Biochemist: The target is an NADH-dependent flavin reductase from the Terrabacteria group.

Target sequence: MIDPREFRNTLGRFASGITIVSTVQEGEVHGMTANGFVSVSLDPPLVLVSIDHKTRMHQILPQTKTYGISILMHDQQQVSQHFAGRPQESTPEFFWHNDIPLIQDSLAYIVCDVVDEHPAGDHTLYIGRVNWISYREEEPLIFYGGKYRSLTKLEV

Starting binder: MKKTTLNIEFEGKKYELKIKIKKITKNTYDVRGLATDEDGEKYPAQLKVAKNGEVSPNADVEGFYEDEEEERVQKMLLEKLAEEGKKYVKEQQ

The predicted pose of the binder on its target:
Amino acid sequence: MIDPREFRNTLGRFASGITIVSTVQEGEVHGMTANGFVSVSLDPPLVLVSIDHKTRMHQILPQTKTYGISILMHDQQQVSQHFAGRPQESTPEFFWHNDIPLIQDSLAYIVCDVVDEHPAGDHTLYIGRVNWISYREEEPLIFYGGKYRSLTKLEV
Amino acid sequence: MKKTTLNIEFEGKKYELKIKIKKITKNTYDVRGLATDEDGEKYPAQLKVAKNGEVSPNADVEGFYEDEEEERVQKMLLEKLAEEGKKYVKEQQ
Repeated sequence: MIDPREFRNTLGRFASGITIVSTVQEGEVHGMTANGFVSVSLDPPLVLVSIDHKTRMHQILPQTKTYGISILMHDQQQVSQHFAGRPQESTPEFFWHNDIPLIQDSLAYIVCDVVDEHPAGDHTLYIGRVNWISYREEEPLIFYGGKYRSLTKLEV
Repeated sequence: MKKTTLNIEFEGKKYELKIKIKKITKNTYDVRGLATDEDGEKYPAQLKVAKNGEVSPNADVEGFYEDEEEERVQKMLLEKLAEEGKKYVKEQQ
């Protein structure tokens, strides 16, 4: 039997960027902080997000069938905290690409159509076909060991 | 709007939790909290309470595994917010 706390700690050894997955339903933006993001294919261009069945996003994505992914920049910890249930003094700003909301001033953007859904235990894997991308040459916000981090260059 | 302050001891640490409760729709109340520990660290939290007492979270997260101590503190704060929110909603009937 794998202890859930130990499993989460083990997973936390895998450093990651941080994304906000966002969509709009009936004029309301829904966003969530997520690390369960994977690049899947170059041709066709596919990505994957793993979404817990308990989330509102899991109820919404099958209906909206489109979403944005904002890869957060090093100075966007407050954005991550906001969408993770930790209210901040300011509210994140959005910009829009073809009616898809994205987080202003992020490091990179990916806009997707949901093309497949695969139940996997208590999550569903949503396969997204990418139809638009944009990025900046800046540094990402990093998450490691349950904490926000920044990059440090390796000495050579 | 209701404002309340609680002094809490949790896992050997003391917190001052300031709570604000505000009606945001006919049937829904917003409950926000800001806790400050002995070292001055801030811990914000928020949830919603319905007129019928049902508590709902204000956020979704996925694959985002926070530090265990921080998660326990967050859970404790949300329990306090739920208690105060339900109490206030009941008093409004």

Structural biologist: All structures and binding outcomes here are predictions from modelled interfaces, not measurements.

Biochemist: The first step makes Pro57Leu, Glu62Asp and Gln74Met in the binder. What happens?

Structural biologist: The variant is expected to be a much stronger binder and becomes the template, the design we build on. The pose shifts, and loop residue Leu57 forms backbone hydrogen bonds with target Lys54 and Arg56, plausibly helped by an amide hydrogen that proline lacks. Residue 62 leaves the like-charged target Asp52 and bonds through its backbone to target Arg8. Met74 gives up a hydrogen bond to target Arg86. No substitution can take sole credit.

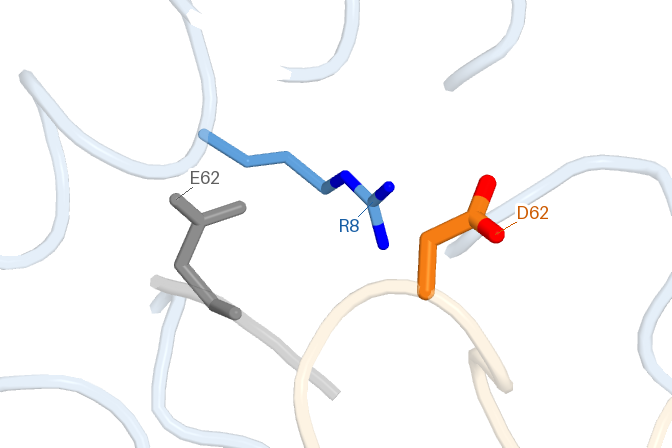
Glu62Asp near target Arg8, with the old binder laid onto the new pose, the old side chain gray, the new orange and target residues blue. Each close-up shows one of several predicted models, with close polar atoms joined by dashes; only those that persist from model to model count as bonds in the text.

Biochemist: What about Ile24Asn, Glu54Ala and Leu57Tyr?

Structural biologist: They are predicted to destabilize the complex, so the template stays. Tyr57 keeps the backbone bonds, and Asn24 gains a hydrogen bond to target Glu28. However, binder strand residues 54 and 28 lose theirs to target Gln59 and Arg56, which may outweigh that gain.

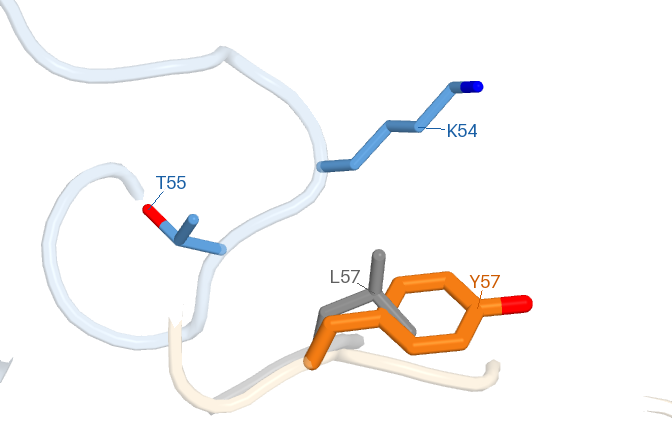
Leu57Tyr beside target Lys54 and Thr55.

Biochemist: And Ala59Gly with Glu68Leu?

Structural biologist: This variant is far less likely to bind, by the model, and is dropped. Glycine removes the methyl group resting against target Ala84 and may loosen the loop. On the helix, Leu68 still touches target Arg5 but cannot form glutamate's salt bridge. Either loss could matter.

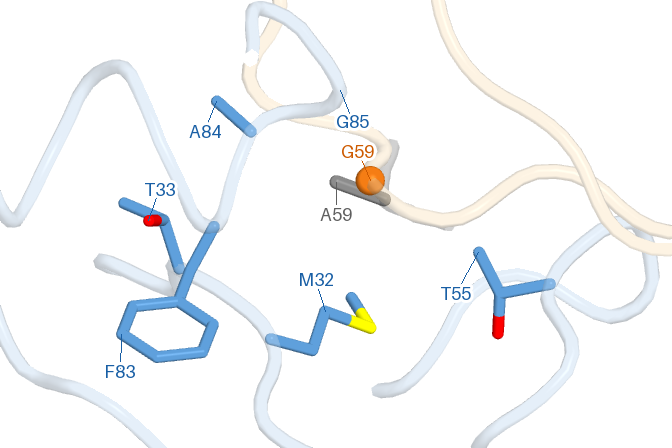
Ala59Gly among target Met32, Phe83 and Ala84.

Biochemist: How do Phe64Ile and Met74Ile fare?

Structural biologist: A weaker binder is expected, so neither is kept. The loop's Phe64 ring lies against target Thr33, Ala84 and Phe143, while the smaller isoleucine reaches only Ala84. That seems costlier than residue 74 losing its faint contact with target Arg86.

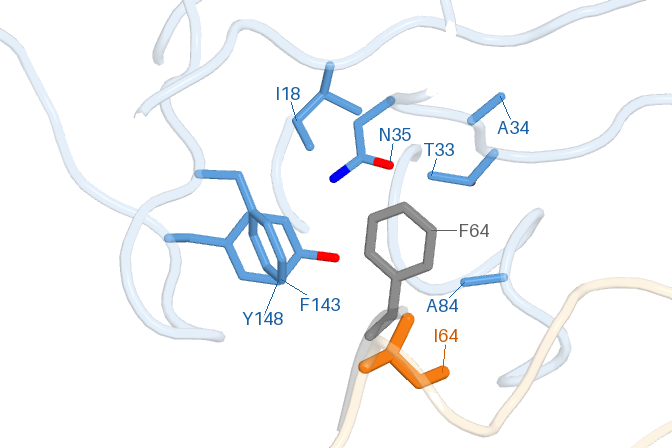
Phe64Ile with target Thr33, Ala84 and Phe143.

Biochemist: Suppose we take Ala45Val, Ala59Gln and Gly63Leu.

Structural biologist: Binding becomes far less likely, by the model, and the template stands. All three enlarge small residues at the target surface, so crowding is conceivable, but the variant has no reliable placement from which to read contacts.

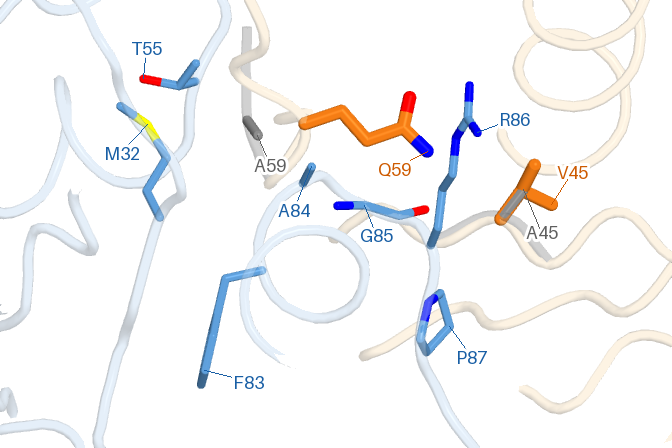
Ala59Gln and Ala45Val near target Met32, Ala84 and Pro87, with the variant laid onto the earlier design's pose.

Biochemist: What follows from Ala45Ser, Leu57Pro and Glu70Asp?

Structural biologist: They are predicted to destabilize the complex greatly and are discarded. Ser45 only grazes the target, and Asp70 preserves a salt bridge to target Arg86. Proline is the likeliest cause: the backbone bonds at 57 vanish, the pose shifts, and binder Gln46 loses its backbone bond to target Gly85.

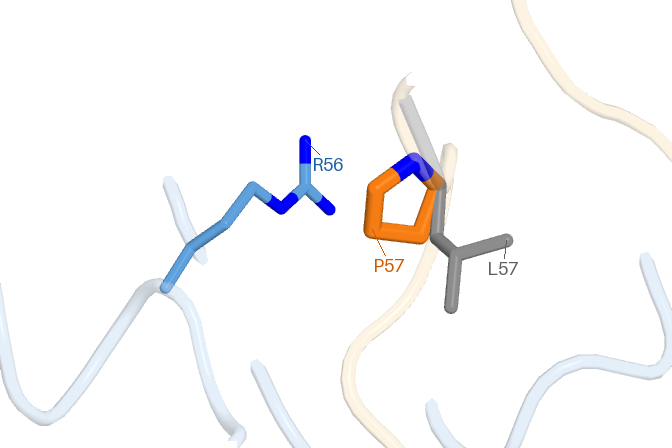
Leu57Pro near target Arg56, with the old binder laid onto the new pose.

Biochemist: And Ala45Ile, Asp60Tyr and Glu66Leu?

Structural biologist: We expect a much weaker binder and keep the template. Binder Asp60 sits against target Asp52, so removing its charge might seem helpful, but tyrosine also adds bulk. With no dependable pose for the variant, the cause stays open.

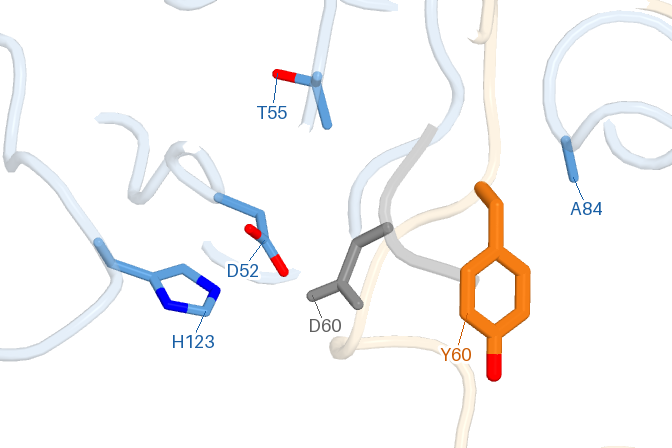
Asp60Tyr with target Asp52 and His123.

Biochemist: What do Ala45Ser and Lys48Phe do?

Structural biologist: The pair is predicted to stabilize the complex greatly, giving a new template. On the binder's strand, Lys48 hardly meets target Arg56, whereas Phe48 lies against both it and target His30. An aromatic face suits those flat side chains and avoids repelling the arginine. Ser45 remains peripheral, so the ring probably matters more, though it is not tested alone.

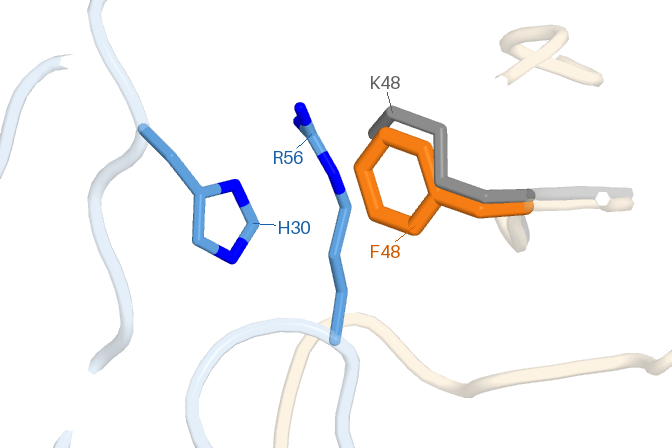
Lys48Phe beside target His30 and Arg56.

Biochemist: How about Lys26Glu, Arg32Asp and Leu57Met?

Structural biologist: That design is less likely to bind, by the model, and is set aside. Met57 preserves the backbone bonds. Residue 26 keeps its own backbone bond but stops packing against target Glu26, whose charge it now shares. The short Asp32 scarcely reaches target Pro87, where arginine rested. Both changes may contribute.

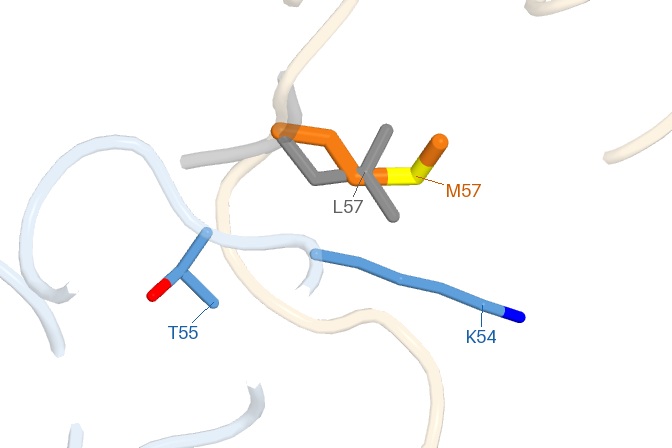
Leu57Met beside target Lys54 and Thr55.

Biochemist: The next step is Asn58Ala, Glu66Lys and Glu70Asp.

Structural biologist: The result is expected to be a stronger binder and becomes the template. Ala58 gives up a hydrogen bond to the backbone of target Phe83, but binder Ala59 now nestles against target Met32, and binder Met74 against target Arg86. Asp70 retains its salt bridge, and Lys66 makes no lasting contact. A smaller residue 58 may let the loop settle, though the contacts leave that uncertain.

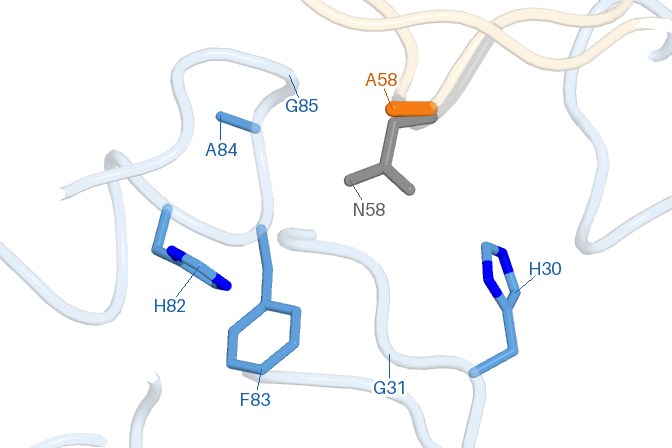
Asn58Ala near target Phe83 and Gly85.

Biochemist: What of Arg32Pro and Gly63Ser?

Structural biologist: Predicted stability is essentially unchanged, and so is the template. Pro32 loses most contact with target Pro87, suggesting that this packing is dispensable. Ser63, like glycine, just brushes target Phe143.

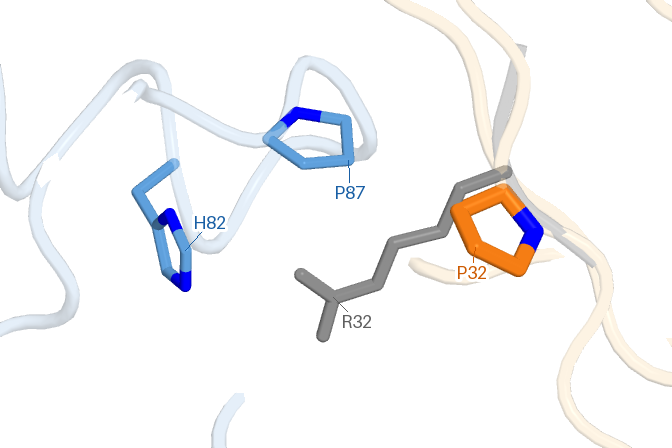
Arg32Pro near target His82 and Pro87.

Biochemist: And Ser56Tyr, Leu57His and Met74Asp?

Structural biologist: The variant is about as likely to bind, by the model, and is not adopted. Binder Tyr56 extends its contact from target Arg56 to Thr55 and Gln59, His57 holds the backbone bonds, and Asp74 stays against target Arg86. Binder Ala59 loses target Met32, however, so gains and losses may cancel.

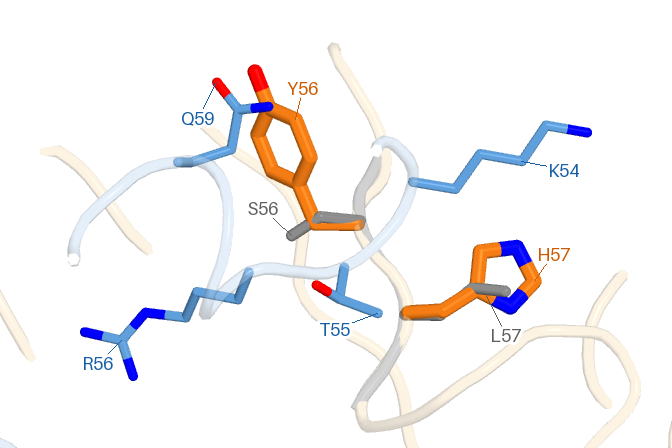
Ser56Tyr and Leu57His with target Lys54, Thr55, Arg56 and Gln59.

Biochemist: How do Thr25Ser, Ser45Val and Ala59Glu compare?

Structural biologist: They are predicted to destabilize the complex, so we leave them. Ser25 loses threonine's packing against target Glu26 and Glu28, while Val45 stays marginal. Glu59 keeps alanine's contacts but puts a charge beside the nonpolar target Met32 and Ala84, probably a poor match.

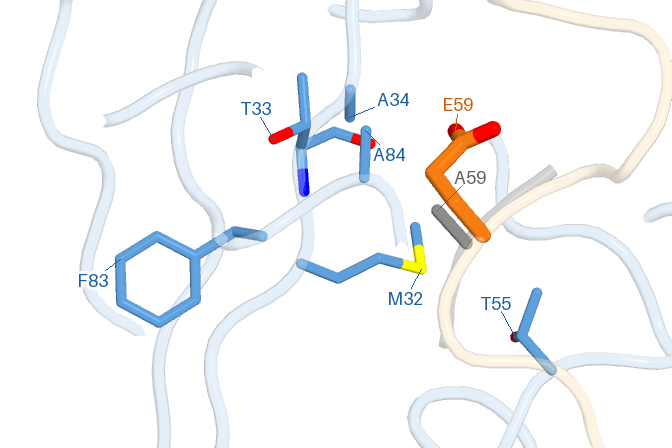
Ala59Glu with target Met32 and Ala84.

Biochemist: What about Gln46Tyr, Phe48Gln and Ala59Gln?

Structural biologist: A far weaker binder is expected, and the template holds. Tyr46 preserves the backbone bond to target Gly85. Gln48 hydrogen-bonds to target Arg56 but abandons His30, while binder Gln59 bonds to the backbone of target Thr33 but leaves Met32. The new bonds apparently fail to repay the lost packing, and binder residues 24, 26 and 28 lose contacts too.

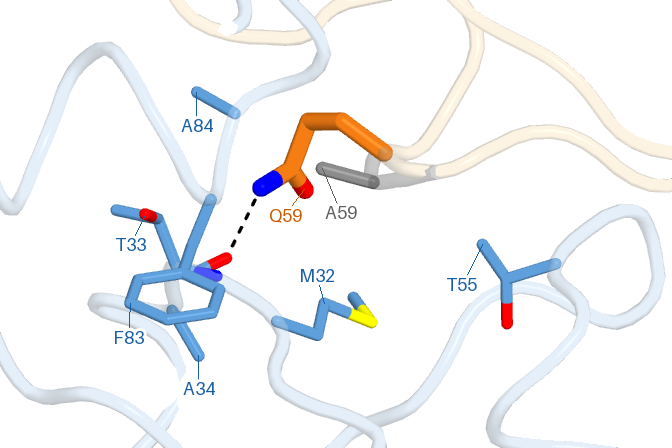
Ala59Gln with target Met32, Thr33 and Ala84.

Biochemist: And Glu16Lys, Asp37Asn and Phe48Tyr?

Structural biologist: The expected binding strength is about the same, so the template remains. Binder positions 16 and 37 make no persistent target contact before or after. Tyr48 meets target His30 and Arg56 as phenylalanine does, suggesting that either ring serves.

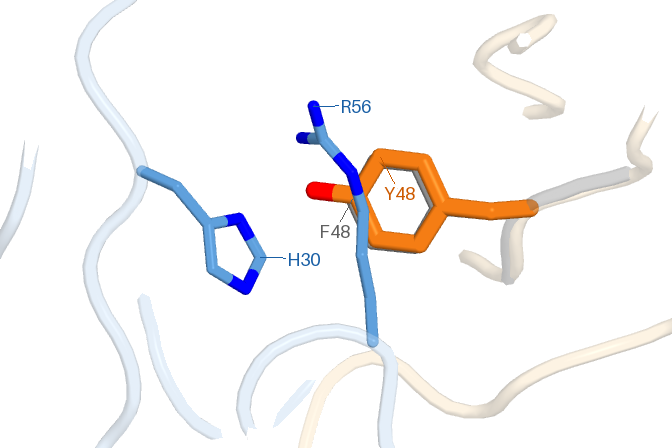
Phe48Tyr beside target His30 and Arg56.

Biochemist: Which design is best overall?

Structural biologist: The one carrying Ala45Ser, Lys48Phe, Pro57Leu, Asn58Ala, Glu62Asp, Glu66Lys, Glu70Asp and Gln74Met. It has a confidently modelled interface and is expected to be a much stronger binder than the start.

Final binder: MKKTTLNIEFEGKKYELKIKIKKITKNTYDVRGLATDEDGEKYPSQLFVAKNGEVSLAADVDGFYKDEEDERVMKMLLEKLAEEGKKYVKEQQ

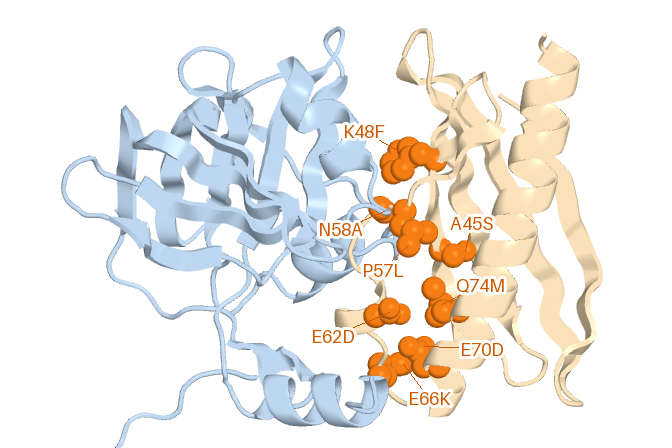
The final complex, with the target pale blue, the binder pale orange and side chains that differ from the start as orange spheres.

Biochemist: So what does this target want?

Structural biologist: The predictions favor an aromatic ring at binder position 48 against target His30 and Arg56, and phenylalanine at 64 against target Thr33, Ala84 and Phe143. They favor alanine at 59 beside target Met32 and Ala84, and backbone bonds from binder 46 and 57 to target Gly85, Lys54 and Arg56. Acidic binder residues 68, 70 and 71 complement target Arg5, Arg86 and Arg8.

They disfavor proline at binder 57, glycine or larger polar residues at 59, and losing either ring or the charge at 68. Because substitutions come in groups, each of these preferences is an inference.